Shaping a Minibinder for a Helix-Turn-Helix Protein

The starting design is a 65-residue minibinder of four helices, with no dependable placement on its target, a helix-turn-helix type 11 domain-containing protein from Aquimarina. All structures and outcomes here are computed, with nothing measured in a lab.

Target: MGIIIKHIKTIERIDQLTRLQATGSPEQLASRLGISKTKLYRIIDLMKELNAPICYDVAIQSYIYVEEVGFKFGFYSKEQNSNTRSHLASVL

Starting design: SEEEELRKAFELFAPFMSPDEAEEFKKNFDSPASRFFIRLLYEIYKKYGISPEEAYRRVMRFLGD

A model of the two together, with the target as the first chain:
């Protein structure tokens, strides 16, 4: 019944923890969120579908973003690092 | 504007939400999570060229609901 809002809050929580590099293992993250590991993996896959550059780093036991992204609009947006593109043009 | 576009997008998908979910979503429309979810539905709708109902079903199926 309130399942959409729950999914939304879960995604927001994952994003916050990922930015802090503080999710823990998939098992720990799923337990913290009150969801199954299977559900967690489905949510991670959905974020990747939206071009979120998320991956799991075993060494620090956390999901991380491998590129700079804006949380609210950056999963499918490409406005990050716009200054980098301008810099490349000037080097040519 | 972006605000206007997000509200139009919400209207596309609201019929497929339960009345309780749609009302809760309206009360929290300004939250970043709510706006992210509407944008998610809209981007899948646009990306695959499918109906709003099918986009909603795909997202909910993917989440295991």
């Amino acid at each position: 019944m309130g399942i959409i809002i729950k999914h939304i809050k879960t995604i927001e929580r994952i994003d916050q923890l990922t930015r802090l590099q503080a999710t823990g293992s998939p098992e720990q993250l799923a337990s913290r969120l009150g969801i199954s590991k299977t559900k967690l993996y489905r949510i991670i896959d959905l974020m990747k579908e939206l071009n979120a550059p998320i991956c799991y780093d075993v060494a620090i036991q956390s999901y991380i973003y491998v590129e700079e992204v804006g949380f609210k609009f950056g999963f499918y947006s490409k406005e990050q690092n716009s200054n980098t593109r301008s810099h490349l043009a000037s080097v040519l | 504007s972006e605000e206007e576009e997000l509200r139009k997008a919400f209207e596309l998908f609201a019929p497929f939400m339960s009345p309780d979910e749609a009302e809760e979503f309206k009360k929290n429309f300004d939250s970043p999570a709510s706006r992210f979810f509407i944008r998610l539905l809209y981007e899948i709708y646009k990306k695959y060229g499918i109906s709003p109902e099918e986009a909603y079903r795909r997202v909910m199926r993917f989440l295991g609901d």

Each variant is compared with its parent, the best design so far. Substitutions are always in the binder, and target residues are marked as such.

Q: How do E43I in helix 3 and Y56F in helix 4 affect predicted binding, when neither original residue has a known partner?

A: Predicted binding is about unchanged, so the parent stays. I43 rests on target L50 and F56 on target I4, but these hydrophobic pairings bring no evident gain.

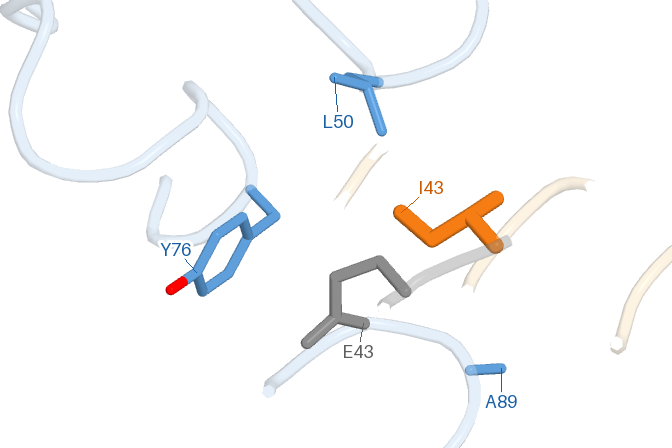
E43I, with the old side chain gray, the new one orange, and target L50, Y76 and A89 blue. Only one of the repeated predictions is pictured each time, with dashes for its possible hydrogen bonds; some don't hold up in repeat predictions, and the text doesn't count them.

Q: Is a variant with E43I alone, swapping a charge for a branched hydrocarbon, predicted to bind worse?

A: No, about equally in the prediction, and it is not kept. The binder still has no settled position.

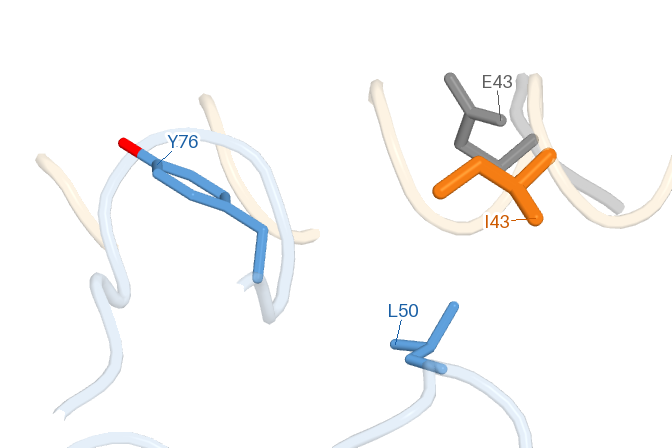
E43I with target L50 and Y76.

Q: Are A33Y in helix 3 and F62Y in helix 4 worth making in this unplaced parent?

A: Probably, yes. A gain in binding is predicted, and this becomes the parent. Y33 lies against target E12 and hydrogen-bonds to target D15. Y62 meets target R42, L46, V91 and L92, its backbone bonding to that arginine. Tyrosine offers both a broad ring and a polar tip, which may anchor the binder, though neither substitution can be credited alone.

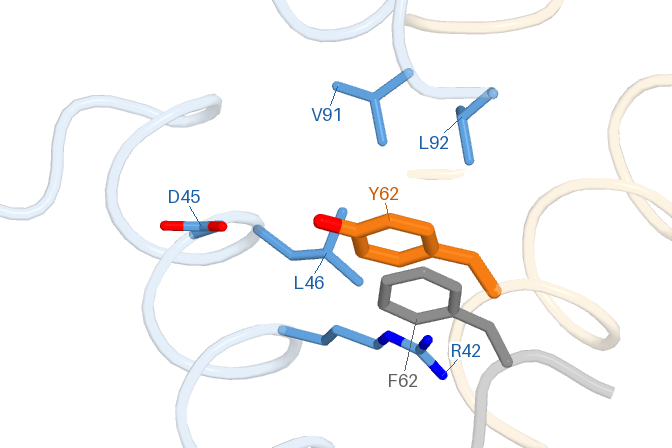
F62Y with target R42, D45, L46, V91 and L92.

Q: What comes of L12E with Y62H? L12, in helix 1, has no lasting target contact, while Y62 lies on the patch around target R42 and L46.

A: Predicted binding is impaired, and the parent stays. H62 hydrogen-bonds to target E49 and the backbone of target R42, but the binder shifts and E21 loses its hold on target G2, I3 and I4. That loss may be the cost, or the new glutamate may disturb the binder's fold.

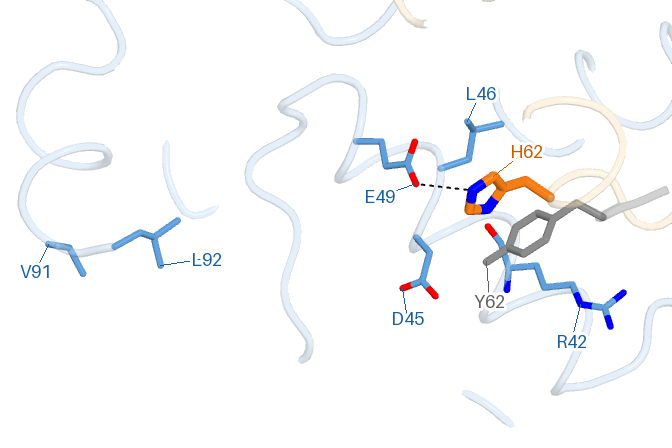
Y62H with target R42, D45, L46, E49, V91 and L92.

Q: F36, in helix 3, sits among target I11, M47, L50 and F73. Is the F36Q variant expected to bind worse?

A: Yes, weaker binding is predicted, and F36 stays. The variant cannot be placed reliably, suggesting that this parent depends on the ring filling that hydrophobic patch.

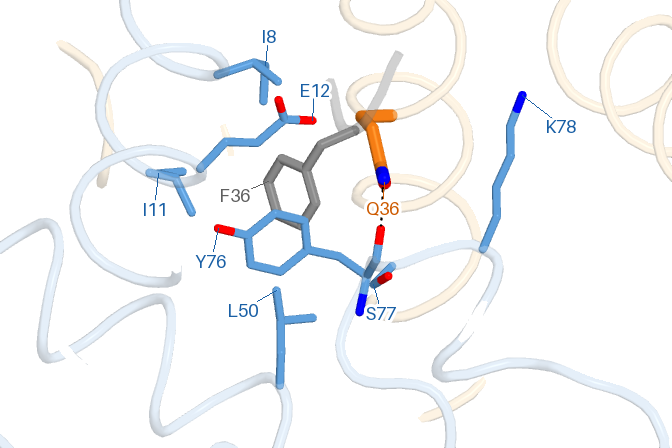
F36Q with target I8, I11, E12, L50, Y76, S77 and K78.

Q: Is F36Q worth pairing with E21D? E21, in helix 2, hydrogen-bonds to the backbone of target I3 and I4.

A: Probably not; binding is predicted to fall, and both are dropped. Placement is again uncertain, and the shorter acid apparently cannot make up for the missing ring.

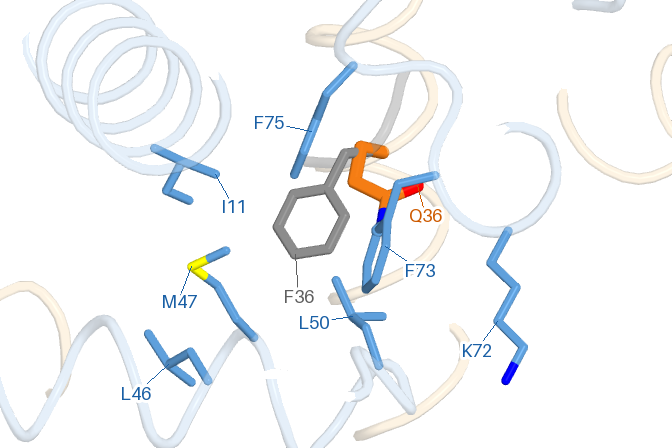
F36Q with target I11, L46, M47, L50, K72, F73 and F75.

Q: In helix 3, P32 grazes target F71 and R39 leans on target G74 and F75. What is the effect of P32L with R39M?

A: Predicted binding is greatly impaired, so neither is kept. No clear arrangement survives. Arginine's contacts or proline's shaping of the helix start may matter, but the two cannot be separated.

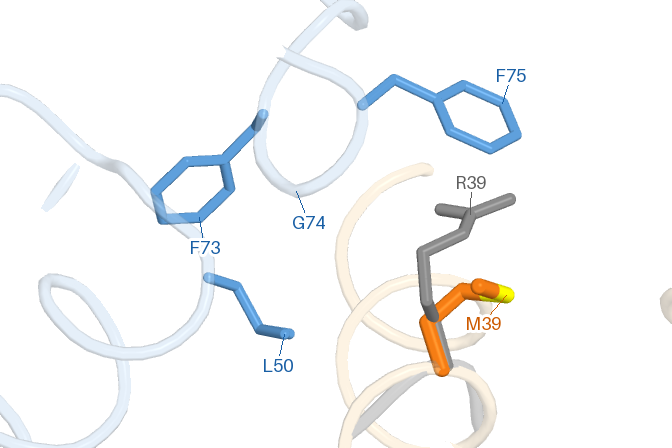
R39M, laid onto the parent's pose, with target L50, F73, G74 and F75.

Q: Is a variant with E21T and L63Q predicted to bind worse? E21 holds the target's N-terminal backbone, while L63, in helix 4, touches target H7 and L46 and bonds through its backbone to target K39.

A: Yes, far worse by prediction, and the parent stays. The binder loses its defined position, plausibly because glutamine suits leucine's hydrophobic seat poorly and threonine lacks glutamate's reach.

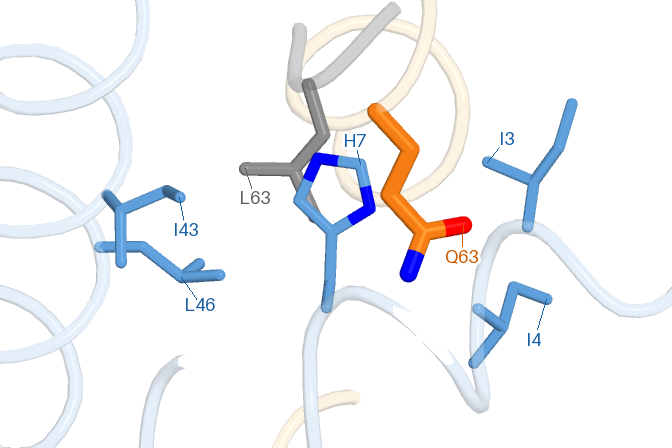
L63Q with target I3, I4, H7, I43 and L46.

Q: Are R39S and I44L worthwhile in helix 3, where R39 meets target G74 and F75 and I44 brushes target L88 and L92?

A: Probably not; weaker binding is expected, and both are discarded. No trustworthy placement emerges. A second setback on replacing R39 hints that its long side chain helps, although it is never changed alone.

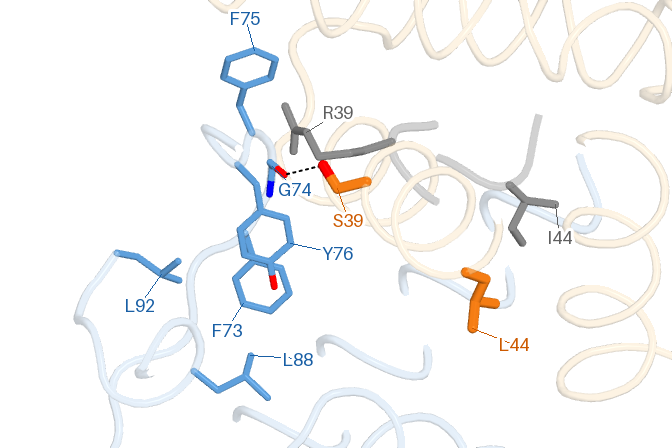
R39S and I44L with target F73, G74, F75, Y76, L88 and L92.

Q: Y33 touches target E12 and D15, and L40, further along helix 3, touches target L46. How does Y33D with L40I fare?

A: Predicted binding improves, giving a new parent. The binder shifts: D33 lies against target I5, I8 and K9, forming a salt bridge with the lysine despite the like charge of target E12 nearby. I40 and I44 meet target L50, F36 reaches target I8, and K47 bonds to the backbone of target E49, while E21 lets go. The gain may come from this reseating of helix 3 as a whole.

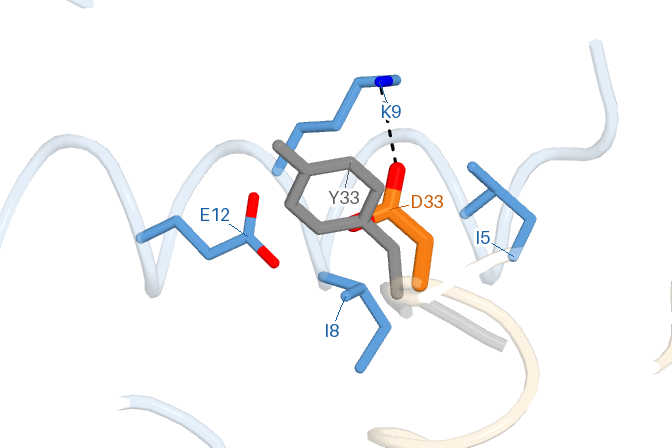
Y33D, with the old binder laid onto the new pose, beside target I5, I8, K9 and E12.

Q: L63 now rests on target L46. Is the L63Y variant expected to bind worse?

A: Yes, a large loss is predicted, and L63 stays. The variant finds no reliable fit, perhaps because the ring is too bulky for this spot.

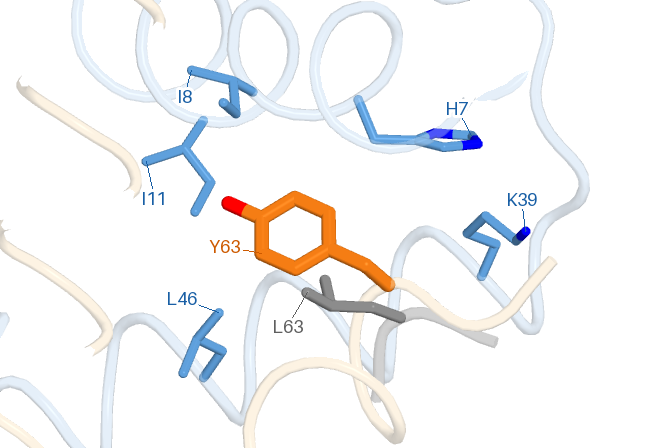
L63Y with target H7, I8, I11, K39 and L46.

Q: Is L63S, a small polar residue at that same contact, worth making?

A: Probably not; predicted binding falls steeply, and L63 stays again. Placement is lost here too. With both a larger and a smaller replacement faring badly, the site seems to need leucine's size and hydrophobicity together.

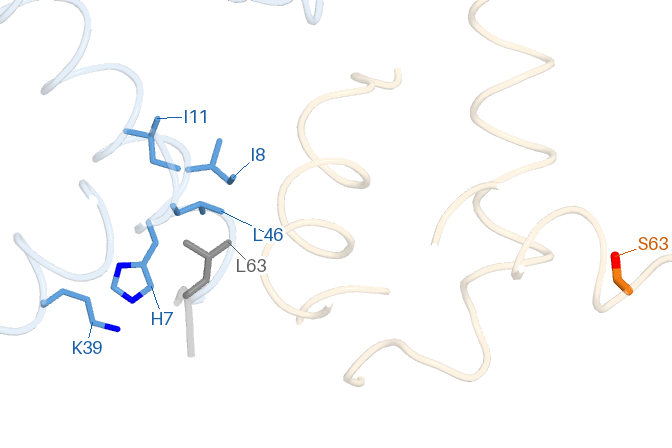
L63S, laid onto the parent's pose, with target H7, I8, I11, K39 and L46.

Q: D33 pairs with target K9, while nearby R35 has no regular target partner. What follows from D33Y with R35Q?

A: Predicted binding is essentially unchanged, so the parent stays. Y33 spreads over target I5, I8, K9, E12 and F73, hydrogen-bonding to the glutamate, and Q35 remains unengaged. R58 gains a salt bridge to target E49 as F36 loses target I11. The new contacts may roughly repay the lost ones.

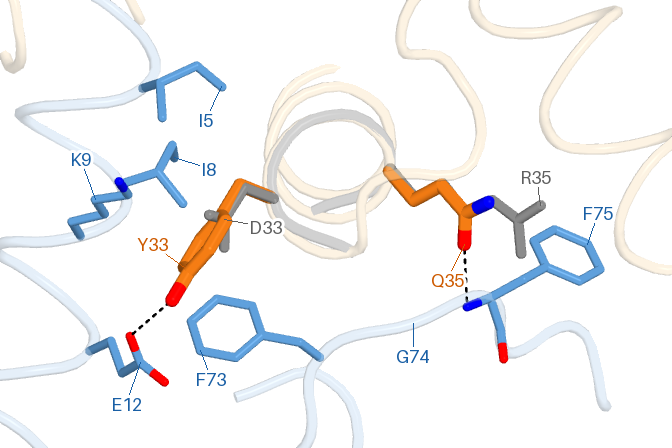
D33Y and R35Q, with the old binder laid onto the new pose, beside target I5, I8, K9, E12, F73, G74 and F75.

Q: Is a variant with F36Y and D65E predicted to bind worse? F36 contacts target I8, I11 and F75, and the terminal D65 touches target I3 and forms a salt bridge with target K39.

A: Yes, modelled binding weakens, and neither is kept. Y36 meets target I8, I11, E12 and F73, while E65 only skims target R42. The lost salt bridge is a plausible cause, as is a hydroxyl beside hydrophobic residues.

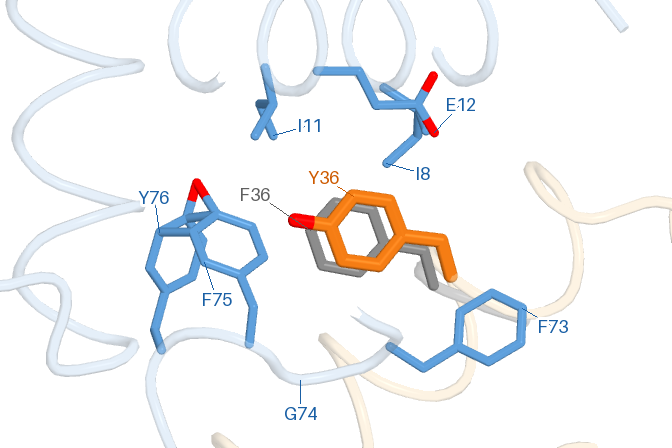
F36Y with target I8, I11, E12, F73, G74, F75 and Y76.

Q: S31, in the loop before helix 3, makes no persistent target contact. Is S31D worth it?

A: Probably, yes. Stronger binding is predicted, and D31 is carried forward. It just grazes target I5, while I40 picks up target L46. These contacts explain little, though aspartate often stabilises the start of a helix and may do so here.

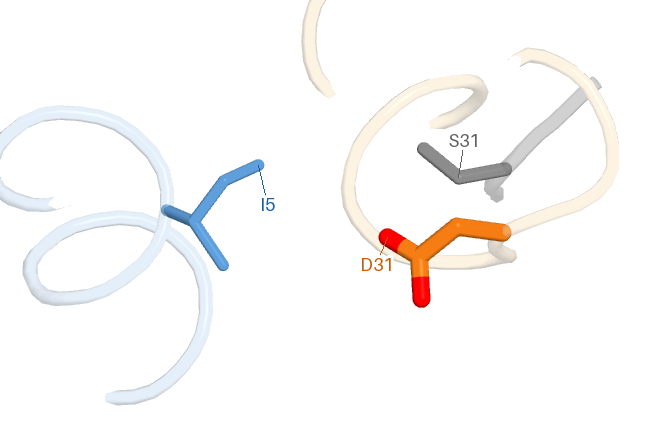
S31D with target I5.

Q: P32 now has no consistent target partner, and R39 lies on target F73 and V91. How does modelled binding respond to P32K with R39P?

A: It is severely impaired in the prediction, and the parent stays. K32 is unengaged, P39 retains only target F73, and the binder shifts, taking F25 off target M1. Proline in mid-helix removes a backbone hydrogen bond and may distort helix 3, though P32K could contribute.

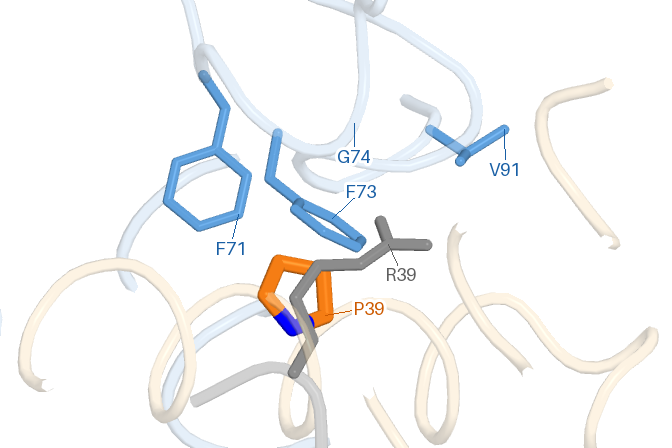
R39P with target F71, F73, G74 and V91.

Q: Is a variant combining E21D, D33Y, R61S and Y62H expected to bind worse? E21 has no stable target contact, D33 pairs with target K9, R61 in helix 4 brushes target R42, and Y62 covers target R42, D45, L46 and E49.

A: No, better binding is predicted, and all four enter the parent. D21 lightly touches target M1 and I4, and S61 still brushes target R42. Y33 covers target I5, I8 and K9 and hydrogen-bonds to target E12. H62 keeps tyrosine's bond to target E49, bonds to the backbone of target R42, and uses its own backbone to reach target K39. Since D33Y and Y62H bring no gain in earlier pairings, the benefit may depend on the combination.

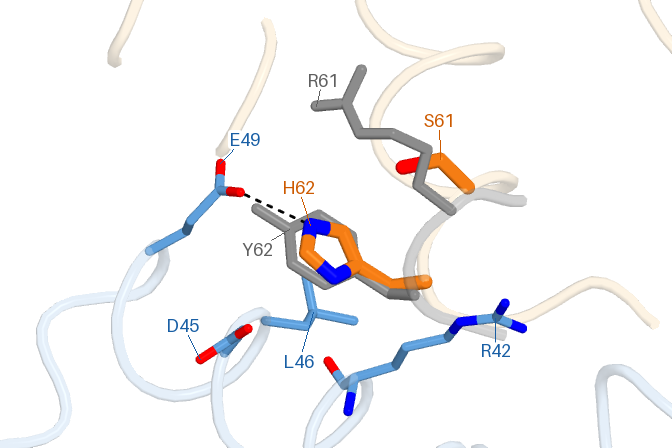
Y62H and R61S with target R42, D45, L46 and E49.

Q: Is F36Q with H62V worthwhile, given that F36 touches target I8, I11 and F73 and H62 holds those hydrogen bonds?

A: Probably, yes. Binding is expected to rise, and this becomes the parent. Q36 touches just target I8. V62 keeps the backbone bond to target K39 and nestles against target R42, I43 and L46, while L63 gains target H7. Valine's compact hydrophobic fit may outweigh the lost polar bonds. F36Q hurts an earlier parent, so the reseated binder may rely less on the ring, or valine may mask its loss.

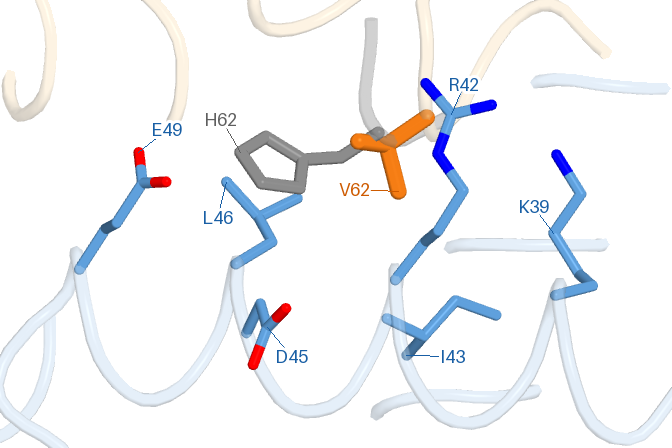
H62V with target K39, R42, I43, D45, L46 and E49.

Q: What results from E43T, Y48R, V62Y and G64Y? In helix 3, E43 grazes target L50 and G74, and Y48 rests on target E49. In helix 4, V62 fits against target R42, I43 and L46, and G64 skims target I3 and I4.

A: Predicted binding is impaired, and the parent stays. T43 meets target L50, R48 forms a salt bridge with target E49, Y62 hydrogen-bonds to that glutamate, and Y64 lies on target I3 and I4. However, the binder shifts, and both I44 and L63 leave target L46. The added contacts apparently fail to repay that hydrophobic packing.

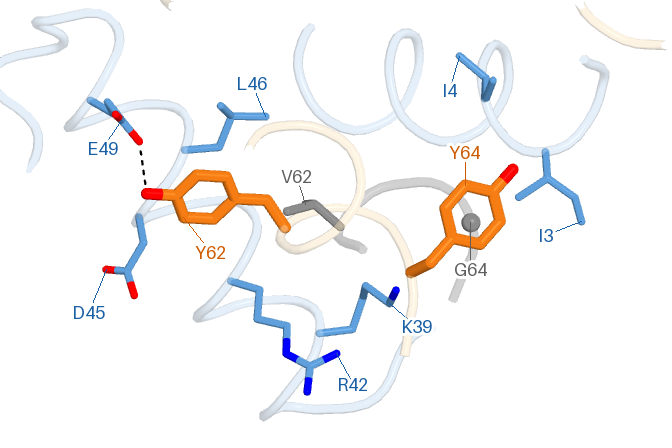
V62Y and G64Y with target I3, I4, K39, R42, D45, L46 and E49.

The best design is the variant that adds F36Q and H62V. Relative to the start it carries E21D, S31D, A33Y, F36Q, L40I, R61S and F62V, with far better predicted binding and a confidently modelled interface.

Final design: SEEEELRKAFELFAPFMSPDDAEEFKKNFDDPYSRQFIRILYEIYKKYGISPEEAYRRVMSVLGD

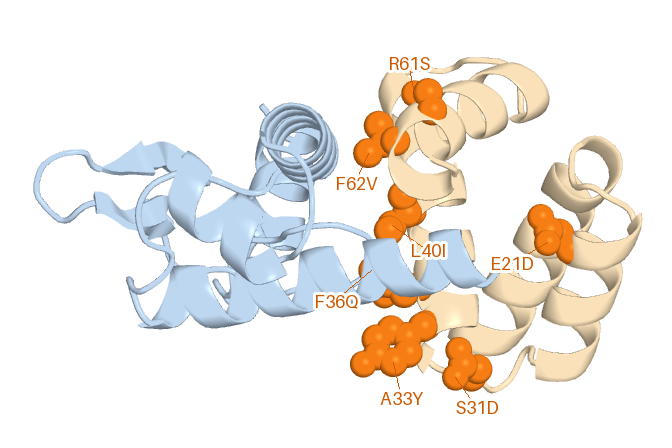
The final complex, with the target pale blue, the binder pale orange and side chains that differ from the start as orange spheres.

The predictions favor a binder that covers two hydrophobic patches on this target. At the first, around target M1, I4, I5 and I8, they favor large side chains: F25, F37, M60 and Y33, whose hydroxyl also reaches target E12. At the second, around target I43, L46 and L50, they favor aliphatic ones: I40, I44, V62 and especially L63. Polar contacts line the edges, from D21 to the backbone of target M1, from K47 to target E49 and N51, and from the binder's C-terminal backbone to target K39. Aspartate is favored at binder position 31 despite little direct contact.

The predictions argue against tyrosine or polar residues at position 63, proline in the middle of helix 3, and new contacts bought at the expense of packing on target L46. R39 is safest kept, since every variant replacing it fares worse. Positions 33, 36 and 62 accept different chemistry in different settings, so a substitution there is best judged afresh whenever the binder moves.